Designing an antibody against a Burkholderiaceae cupin protein

How does an antibody hold a surface made mostly of loops, where greasy side chains lie among charged groups and exposed backbone? It has to cover the nonpolar patches while giving partners to the polar groups that it takes out of water. That was the problem posed by this site on a cupin type-2 domain-containing protein from Burkholderiaceae.

The target sequence was: MLIQWDDLPQGSAPRPGMSRKTVCGEQMSAMWVETSPATVFDGRLHHHPHEQMLLVIDGTVSVQIEDDVVHAEPGQLVYFRPMSRHAVVGVGPQGARYYELSAPARIDQLPGWVAGSALRY

The starting binder was this antibody Fv: VH: EVQLVESGGGLVQPGGSLRLSCAASGFDLRYNLMHWVRQAPGKGLEWVAYIYAQINLKSYADSVKGRFTISADTSKNTAYLQMNSLRAEDTAVYYCARQYVYSDIDFDYWGQGTLVTVSS VL: DIQMTQSPSSLSASVGDRVTITCRASQSGGYPRAWYQQKPGKAPKLLIYSATSLLSGVPSRFSGSRSGTDFTLTISSLQPEDFATYYCQQDYSGSQTYTFGQGTKVEIK

Here is the predicted structure of the unmutated complex.
């Protein structure tokens, strides 16, 4: 099945200036993120048992993992171990477009989800 | 109504084995970390292990690594602790507790505990 | 393994007293999150989660605070039902483990 992101609704709890759309499969999920450079990130580290990867398509994404900050460029992949503390802390001057992949699926990212977030602070 | 019921405790000799069960009801074990926490007589709480059954993610305290194995059967909504090579210092009440994955809450529900006595 | 050190290990207090219990992680990377109350012969009960949040149904005289590796439980006006042992807890993301403090017994003076 080919996924057309333009046909999907916004997911739950997007930041201002950000578009997030999530597809959940049986065992994993993909979230498509588009940000403007004006998107504000609070920098609050969180953790969860879901294994996660972030793949940059356009722009630059700045990620804090524990005490380290990395700056991911298009084509680069950031890996988050289960329970690692992390956050996207910023994007470059042109904004960014990137994927977040998770296993198991992040069902709390779907539209209309009200049962609570997997993010622990 | 959320409930956790431990079973399988008893008297066992050093070097022996025992399997504990934690039967859960009122919630789906797949969306929770299931923890074992023990308390030796007159002592404090000691975290032992957890399992996140949905991805078979497990973690153990150093004091039990290599001797204890945590597992789960999601069809029975039950977590297990297989305890091998038991020592006198493993004597404790063993509690199970849950941690819901889709919240920022810690261990909000606990079982009543089951007593394990390791003695000659 | 990060250890949690609670202070004091025991205290005597009267009904109406303000009680403060402190918990400290042994290393950076530990993150104190929770306080539990335990009475003899009973399972622990969660009071405070996420460092400062009061679990639904827990009296407002309980409060939690965190500053760095220091984590504090305060009972603003001790009640007869508050005589118990209190445990702090943390998770440690690097090792994916959990640890409890050694406990603080609050006794009737």
């Amino acid at each position: 099945m080919l996924i057309q992101w333009d046909d999907l609704p916004q997911g739950s709890a997007p930041r201002p200036g950000m578009s997030r759309k999530t597809v959940c499969g049986e065992q994993m999920s993909a979230m498509w993120v588009e940000t403007s450079p004006a998107t504000v990130f609070d920098g609050r580290l969180h953790h969860h048992p879901h294994e996660q990867m972030l793949l940059v398509i356009d722009g630059t994404v700045s990620v804090q993992i524990e005490d380290d900050v990395v700056h991911a460029e298009p084509g680069q992949l950031v890996y988050f171990r289960p329970m690692s503390r992390h956050a996207v802390v910023g994007v470059g001057p042109q904004g960014a477009r990137y994927y977040e992949l998770s296993a198991p699926a992040r069902i709390d990212q779907l539209p209309g989800w009200v049962a609570g977030s997997a993010l622990r602070y | 109504e959320v409930q956790l019921v431990e079973s399988g405790g008893g008297l066992v000799q050093p070097g022996g084995s025992l399997r504990l069960s934690c039967a859960a009801s009122g919630f789906d074990l797949r969306y929770n970390l299931m923890h074992w926490v023990r308390q030796a007589p007159g002592k404090g709480l000691e975290w032992v292990a957890y399992i996140y059954a949905q991805i078979n993610l497990k973690s153990y305290a150093d004091s039990v690594k290599g001797r204890f194995t945590i597992s789960a059967d999601t069809s029975k909504n039950t977590a297990y602790l297989q305890m091998n090579s038991l020592r006198a210092e493993d004597t404790a009440v063993y509690y199970c507790a849950r941690q819901y994955v889709y919240s920022d809450i810690d261990f909000d529900y606990w079982g009543q505990g089951t007593l394990v006595t390791v003695s000659s | 393994d990060i250890q949690m050190t609670q202070s004091p290990s025991s205290l005597s207090a009267s009904v109406g007293d303000r009680v403060t219990i402190t918990c400290r992680a042994s290393q950076s990377g530990g993150y104190p999150r929770a306080w539990y109350q335990q009475k003899p012969g009973k399972a622990p009960k969660l009071l405070i989660y996420s460092a400062t949040s009061l679990l639904s149904g827990v009296p407002s005289r309980f409060s939690g605070s965190r500053s760095g590796t220091d984590f504090t439980l305060t009972i603003s006006s001790l009640q007869p039902e508050d005589f118990a042992t209190y445990y702090c807890q943390q998770d440690y993301s690097g090792s994916q483990t959990y640890t409890f403090g050694q406990g603080t017994k609050v006794e009737i003076k």

All the structures and binding effects here came from computation, and none was measured. Binder residues carry H: for the heavy chain or L: for the light chain, and residues without a prefix belong to the target. Numbering runs sequentially along each chain rather than following an antibody scheme.

In the starting model, CDR-H1 and CDR-H2 covered Pro49, Pro82 and Pro104. CDR-H3 reached Ile107, Trp113 and the loop from Ser117 to Tyr121, while the light chain faced His47, Met83 and Arg85. Each mutant was built on the running best, which at first was this starting design.

Mutant 1. H:Tyr50Phe/H:Asp104Tyr removed a hydroxyl in CDR-H2 and replaced an acid in CDR-H3 with an aromatic ring. H:Tyr50 had only grazed Met83, while H:Asp104 had rested against Arg120 and hydrogen-bonded to the Tyr121 backbone. Applied to this binder, the pair yielded a far looser predicted binder and was discarded. No reliable pose emerged, so the new contacts were unknown. Losing an acid beside an arginine was a plausible cause, but neither substitution was tested alone.

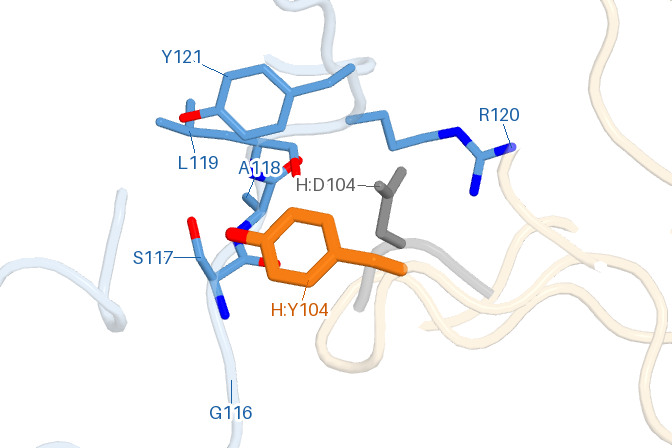
H:Asp104Tyr, with the mutant overlaid on the earlier pose, showing the old side chain in gray, the new one in orange and target residues Gly116 to Tyr121 in blue. Here and below, any dashes link polar atoms that lie close in one sampled model; some don't hold up in repeat predictions, and the text doesn't count them.

Mutant 2. H:Leu57Val shortened a CDR-H2 side chain that had lain against Pro49 and Pro82. Against the target, this made for a much worse binder in the prediction, and leucine stayed. The mutant could not be placed with confidence. Valine branches closer to the backbone and has less reach, so it may have fallen short of the proline rings despite being hydrophobic too.

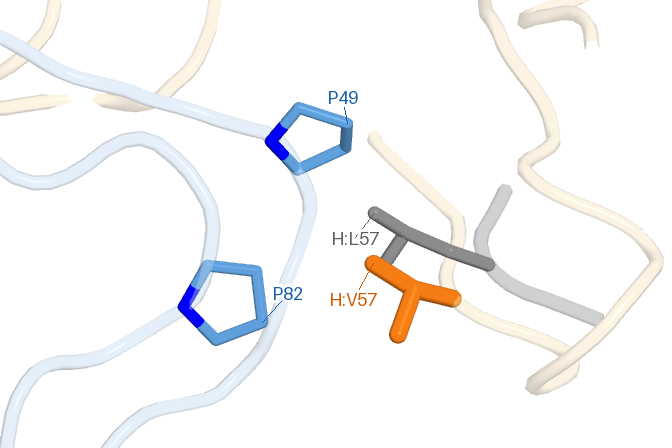
H:Leu57Val beside the target's Pro49 and Pro82.

Mutant 3. H:Tyr52Phe/H:Ser103Gly trimmed a residue in each of CDR-H2 and CDR-H3. The tyrosine had covered Pro49 and Pro104, and the serine had shared a backbone-to-backbone hydrogen bond with Ser117. Relative to the running best, the pair made the predicted interaction stronger, and both substitutions were carried forward. The new residues kept those contacts. Elsewhere, L:Ser93 gained a hydrogen bond to Arg85, and H:Tyr102 let go of His50. Phenylalanine may have suited the nonpolar prolines, or glycine may have eased the loop's conformation, but the credit could not be divided.

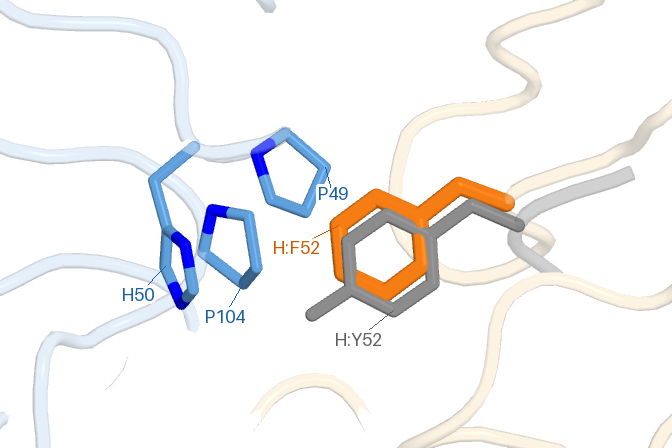
H:Tyr52Phe with the target's Pro49, His50 and Pro104.

Mutant 4. H:Gln99Glu/H:Ile105Tyr changed CDR-H3 around Arg120, which the glutamine had brushed and the isoleucine had hydrogen-bonded through its backbone. The pair yielded a binder predicted to be looser and was dropped. H:Glu99 formed a salt bridge with Arg120, but H:Asp106 lost its own, and H:Tyr105 found no lasting contact. H:Tyr102 regained His50 while leaving Ser117. The new charge pair seemed to have come at the expense of the existing hold on the arginine.

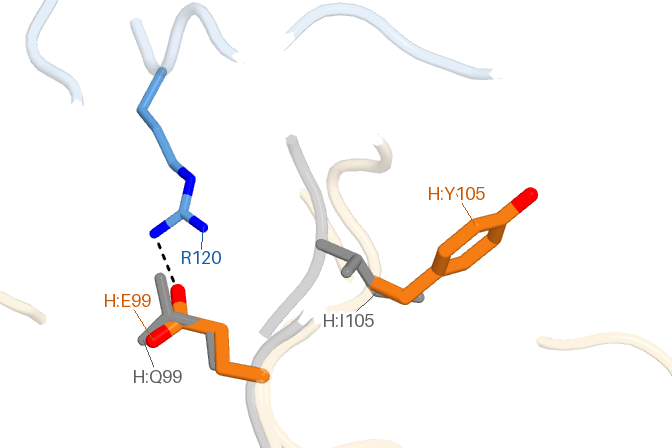
H:Gln99Glu/H:Ile105Tyr around the target's Arg120.

Mutant 5. H:Tyr102Leu/H:Asp104Ser put smaller residues into CDR-H3. The tyrosine had nestled among Ile107, Asp108, Trp113, Ser117 and Ala118, and the aspartate had leaned on Arg120. These substitutions made for a far worse predicted binder and were not kept. Leucine still met Ile107 and Trp113 but no longer Asp108, and serine left Arg120. Both formed new hydrogen bonds to the target backbone between Ser117 and Leu119, while H:Gly103 lost its bond to Ser117 and H:Ile105 its bond to Arg120. The loop had apparently rearranged without making up for the missing ring and acid.

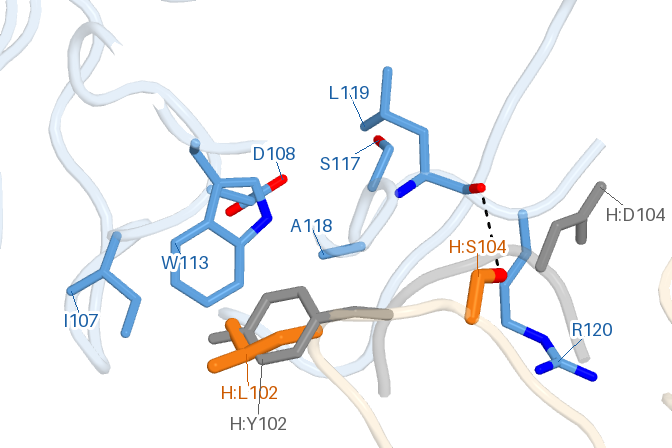
H:Tyr102Leu/H:Asp104Ser with target residues including Ile107, Trp113, Ser117 and Arg120.

Mutant 6. L:Arg33Glu/L:Asp91Glu reversed a charge in CDR-L1 and lengthened an acid in CDR-L3. L:Arg33 had pressed against the similarly charged Arg120, while L:Asp91 had hydrogen-bonded to His47 and formed salt bridges with Arg85 and Arg120. Relative to the running best, the pair made the computed interaction stronger, and both were adopted. L:Glu33 had no stable target contact. L:Glu91 held His47 and Arg120, and H:Asp104 gained a salt bridge to Arg120. H:Tyr102 returned to His50, although L:Ser93 lost Glu66 and Arg85. Relief of repulsion around Arg120 was a likely explanation, but the longer acid could also have helped.

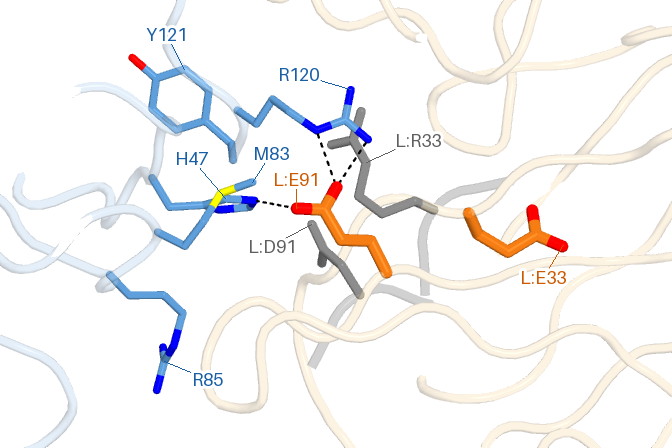
L:Arg33Glu/L:Asp91Glu with the target's His47, Met83, Arg85, Arg120 and Tyr121.

Mutant 7. H:Gly103Val/L:Glu91Tyr added bulk to both CDR3 loops. The glycine had paired with the Ser117 backbone, and the glutamate had engaged His47 and Arg120. Applied to this binder, the pair yielded looser predicted binding and was set aside. Valine touched Ala115, and its backbone bonded to Arg120 instead of Ser117. Tyrosine met His47 and Met83 but could not supply the salt bridge, and H:Tyr102 slipped off Ser117 and Ala118. The lost charge, the disturbed heavy-chain loop or both could have been responsible.

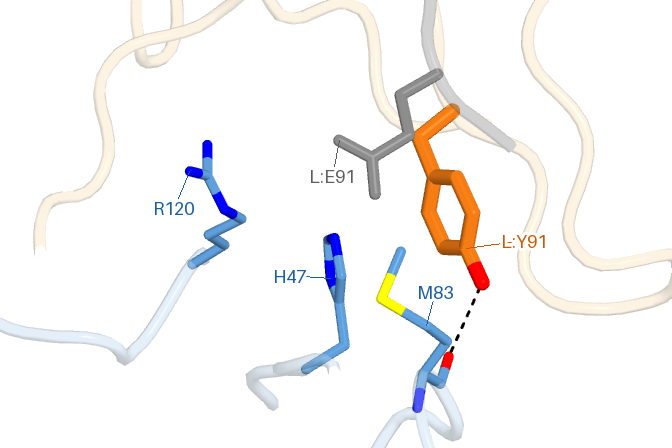
L:Glu91Tyr with the target's His47, Met83 and Arg120.

Mutant 8. H:Tyr102Phe removed just the hydroxyl from the CDR-H3 tyrosine, which had hydrogen-bonded to His50 while sitting against the patch around Ile107 and Trp113. Against the target, this made for an essentially unchanged predicted binder, and tyrosine was retained. Phenylalanine lost His50 and Ser117 but kept Ile107, Asp108, Trp113 and Ala118. The hydrogen bond therefore appeared to add little, perhaps because water could satisfy those groups about as well.

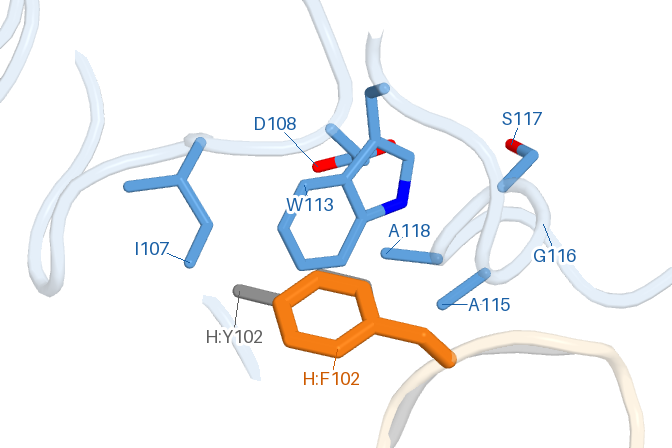
H:Tyr102Phe among target residues including Ile107, Asp108, Trp113 and Ala118.

Mutant 9. L:Gln96Arg introduced a positive charge in CDR-L3, where glutamine had hydrogen-bonded to the Pro82 backbone and rested on Met83. Relative to the running best, it made the modelled interaction stronger and was carried forward. Arginine made the same contacts, so these did not explain the gain. A charged donor might have bonded more strongly to the backbone carbonyl, but that remained a conjecture.

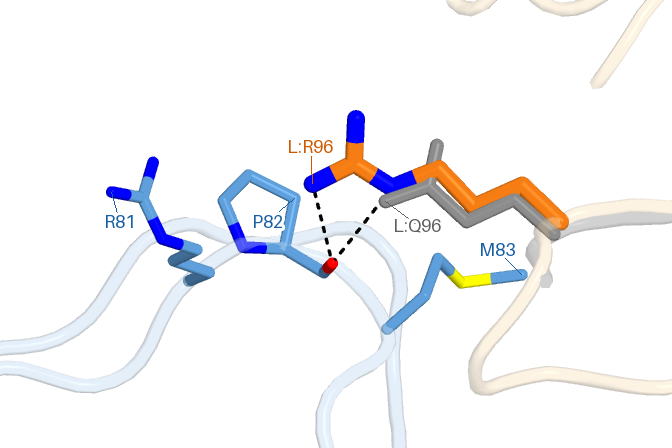
L:Gln96Arg beside the target's Arg81, Pro82 and Met83.

Mutant 10. L:Tyr31Arg/L:Gly94Tyr replaced a CDR-L1 tyrosine that had lain against Arg85 and a CDR-L3 glycine that had skimmed Glu66 and Met83. The pair yielded a binder predicted to be about equivalent to the running best and was not adopted. L:Arg31 reached Tyr121 and bonded to its backbone, but also brought positive charge against Arg120. L:Tyr94 met Glu66, and Arg120 traded contact with L:Pro32 for a salt bridge with L:Glu33. Gains and costs may have cancelled.

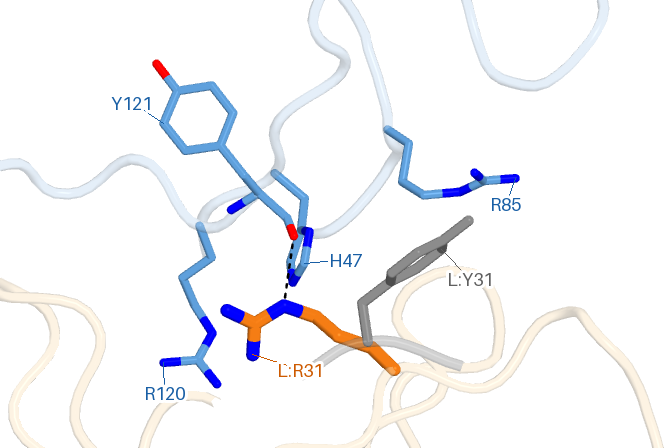
L:Tyr31Arg with the target's His47, Arg85, Arg120 and Tyr121.

Mutant 11. H:Tyr100Ile/L:Ser93Leu placed aliphatic side chains in both CDR3 loops. The tyrosine had made only glancing contact with Trp113 and Ala115. The serine had by then settled against His47 and Met83, with a hydrogen bond to the Met83 backbone. The pair made for a far worse computed binder and was discarded. H:Ile100 had no persistent contact, and L:Leu93 touched His47 and Arg85 but lost Met83. The missing hydrogen bond may have mattered, or the tyrosine may have supported the shape of CDR-H3.

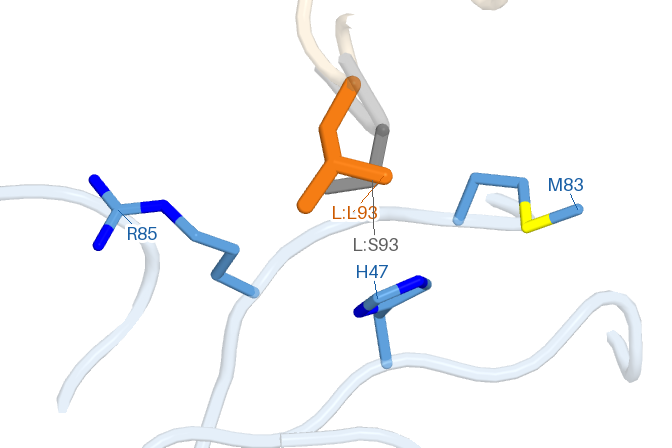
L:Ser93Leu with the target's His47, Met83 and Arg85.

Mutant 12. H:Gln54Ile/H:Ile55Ala changed neighbours in CDR-H2 that had contacted Pro104 and Pro82, respectively. Relative to the running best, the pair made the predicted interaction weaker and was dropped. H:Ile54 still met Pro104, but H:Ala55 left Pro82 and scarcely reached Pro104. H:Leu57 picked up Pro49, and H:Tyr102 lost His50. Alanine probably covered the prolines less well, although a cost from replacing glutamine could not be excluded.

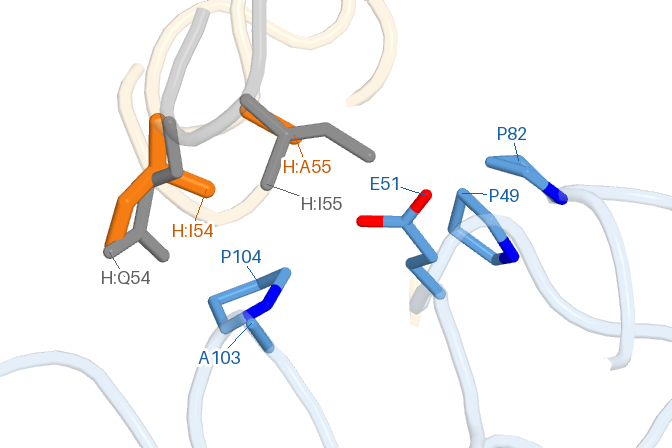
H:Gln54Ile/H:Ile55Ala near target residues including Pro49, Pro82 and Pro104.

Mutant 13. H:Tyr102Gln put a flexible amide in place of the CDR-H3 ring that had bonded to His50 and lain among Ile107, Asp108, Trp113, Ser117 and Ala118. It yielded a far looser predicted binder, so tyrosine stayed. Glutamine hydrogen-bonded to His50 and the Ala105 backbone and still touched Ile107 and Trp113. However, it lost the remaining packing, and H:Gly103 parted from Ser117. Since phenylalanine had been tolerated and the leucine-containing mutant had not, the broad aromatic ring seemed to be what counted here.

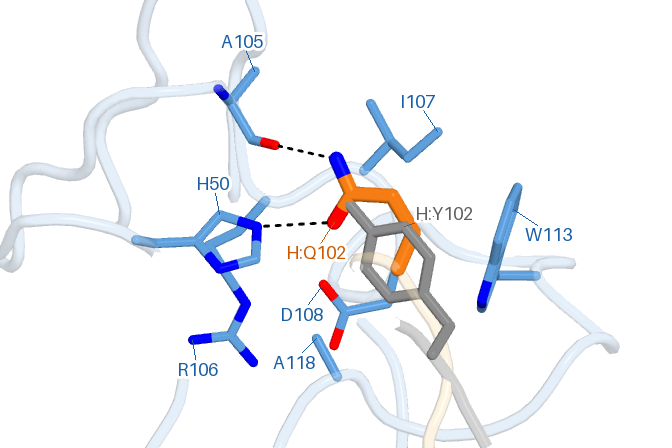
H:Tyr102Gln with target residues including His50, Ala105, Ile107 and Trp113.

Mutant 14. L:Gly30Ser/L:Tyr31Arg altered CDR-L1, where the glycine had no regular target partner and the tyrosine had rested on Arg85. Against the target, the pair made for a practically unchanged predicted binder and was not kept. Serine lightly brushed His47, Arg85 and Tyr121. Arginine again lay against Arg120, which lost its salt bridge with H:Asp104 and its contact with L:Pro32. Those particular contacts were apparently dispensable in this setting.

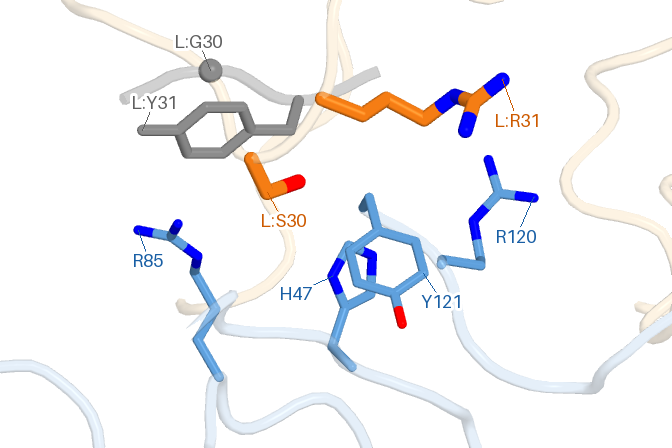
L:Gly30Ser/L:Tyr31Arg with the target's His47, Arg85, Arg120 and Tyr121.

Mutant 15. L:Gly30Ser came alone this time, at the same unengaged CDR-L1 position. Relative to the running best, it made the computed interaction neither clearly stronger nor weaker, and glycine remained. Serine only grazed Arg85 and Tyr121, probably too lightly to matter. This also suggested that L:Tyr31Arg had been nearly neutral in the previous mutant.

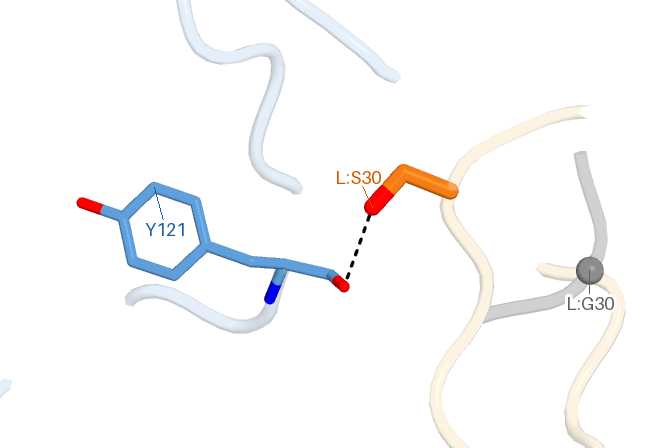
L:Gly30Ser near the target's Tyr121, with the earlier binder overlaid on the new pose.

Mutant 16. H:Gln99Asp/L:Gly94Arg added an acid to CDR-H3 and a base to CDR-L3. The glutamine had made faint contact with Arg120, and the glycine with Glu66 and Met83. The pair yielded a binder expected to be looser and was set aside. H:Asp99 formed a salt bridge with Arg120, while L:Arg94 formed one with Asp67 and lay against Glu66. Arg120 also gained a hydrogen bond from L:Tyr98 but lost its bonds to H:Asp104 and the H:Ile105 backbone. As with H:Gln99Glu, the acid may have drawn Arg120 from its established partners, though neither acid was tested alone.

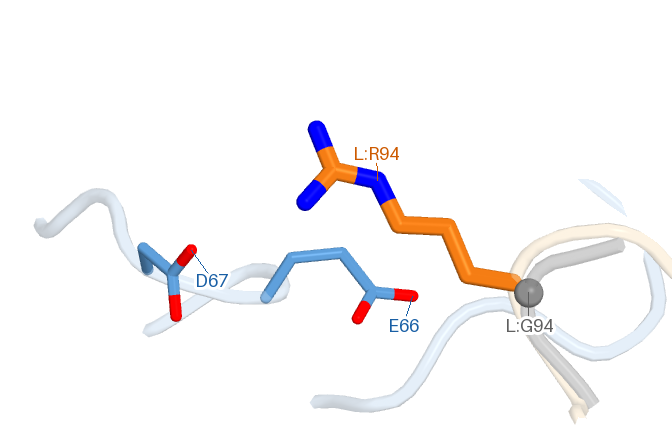
L:Gly94Arg beside the target's Glu66 and Asp67.

Mutant 17. L:Ser95Glu put an acid at a CDR-L3 position that had made no consistent contact with the target. This made for a predicted binder of about the same strength, and serine stayed. Glutamate found no target partner either, so its charge presumably remained in water.

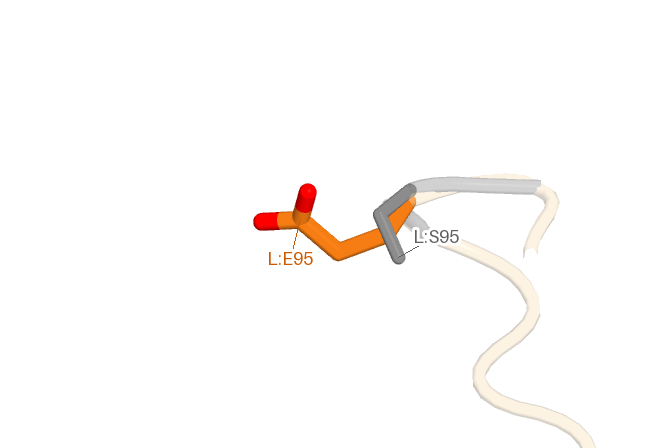
L:Ser95Glu, with no target residue near enough to be drawn.

The overall best was mutant 9, which carried H:Tyr52Phe/H:Ser103Gly/L:Arg33Glu/L:Asp91Glu/L:Gln96Arg. It was predicted to bind far better than the starting design, and its interface was modelled with confidence.

Its sequence was: VH: EVQLVESGGGLVQPGGSLRLSCAASGFDLRYNLMHWVRQAPGKGLEWVAYIFAQINLKSYADSVKGRFTISADTSKNTAYLQMNSLRAEDTAVYYCARQYVYGDIDFDYWGQGTLVTVSS VL: DIQMTQSPSSLSASVGDRVTITCRASQSGGYPEAWYQQKPGKAPKLLIYSATSLLSGVPSRFSGSRSGTDFTLTISSLQPEDFATYYCQQEYSGSRTYTFGQGTKVEIK

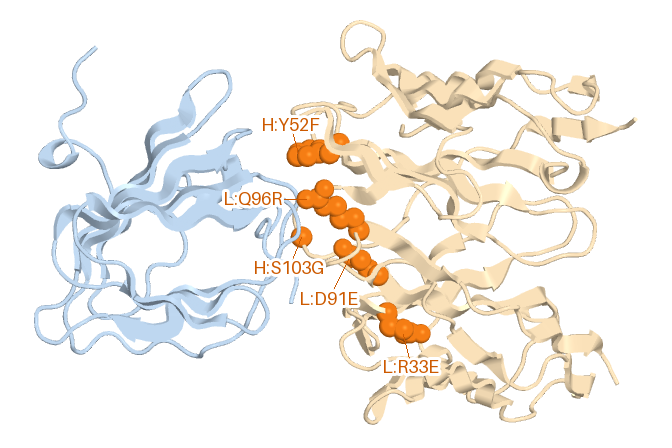
The whole final complex, with the target in pale blue, the binder in pale orange and the side chains that differ from the start as orange spheres.

So what did this target want from a binder? Against Ile107 and Trp113, the predictions favored an aromatic ring at H:102, either tyrosine or phenylalanine, next to a small residue at H:103 whose backbone could pair with Ser117. Over the prolines, they favored nonpolar side chains with enough reach, as supplied by H:Leu33, H:Phe52, H:Ile55 and H:Leu57.

Around Arg120, the favored arrangement had acids at H:104, H:106 and L:91, a backbone hydrogen bond from H:105, and no positive charge at L:33. Along Pro82 and Met83, it had side chains able to bond to exposed backbone, namely arginine at L:96 and serine at L:93. Many of these preferences rested on paired substitutions, so they were less certain than those at H:57, H:102 and L:96. Positions L:30, L:31 and L:95 tolerated what was tried without a predicted gain.

The predictions argued against removing the ring at H:102, shortening the side chains over the prolines, and adding salt bridges, as with acids at H:99, that came at the expense of the existing hold on Arg120.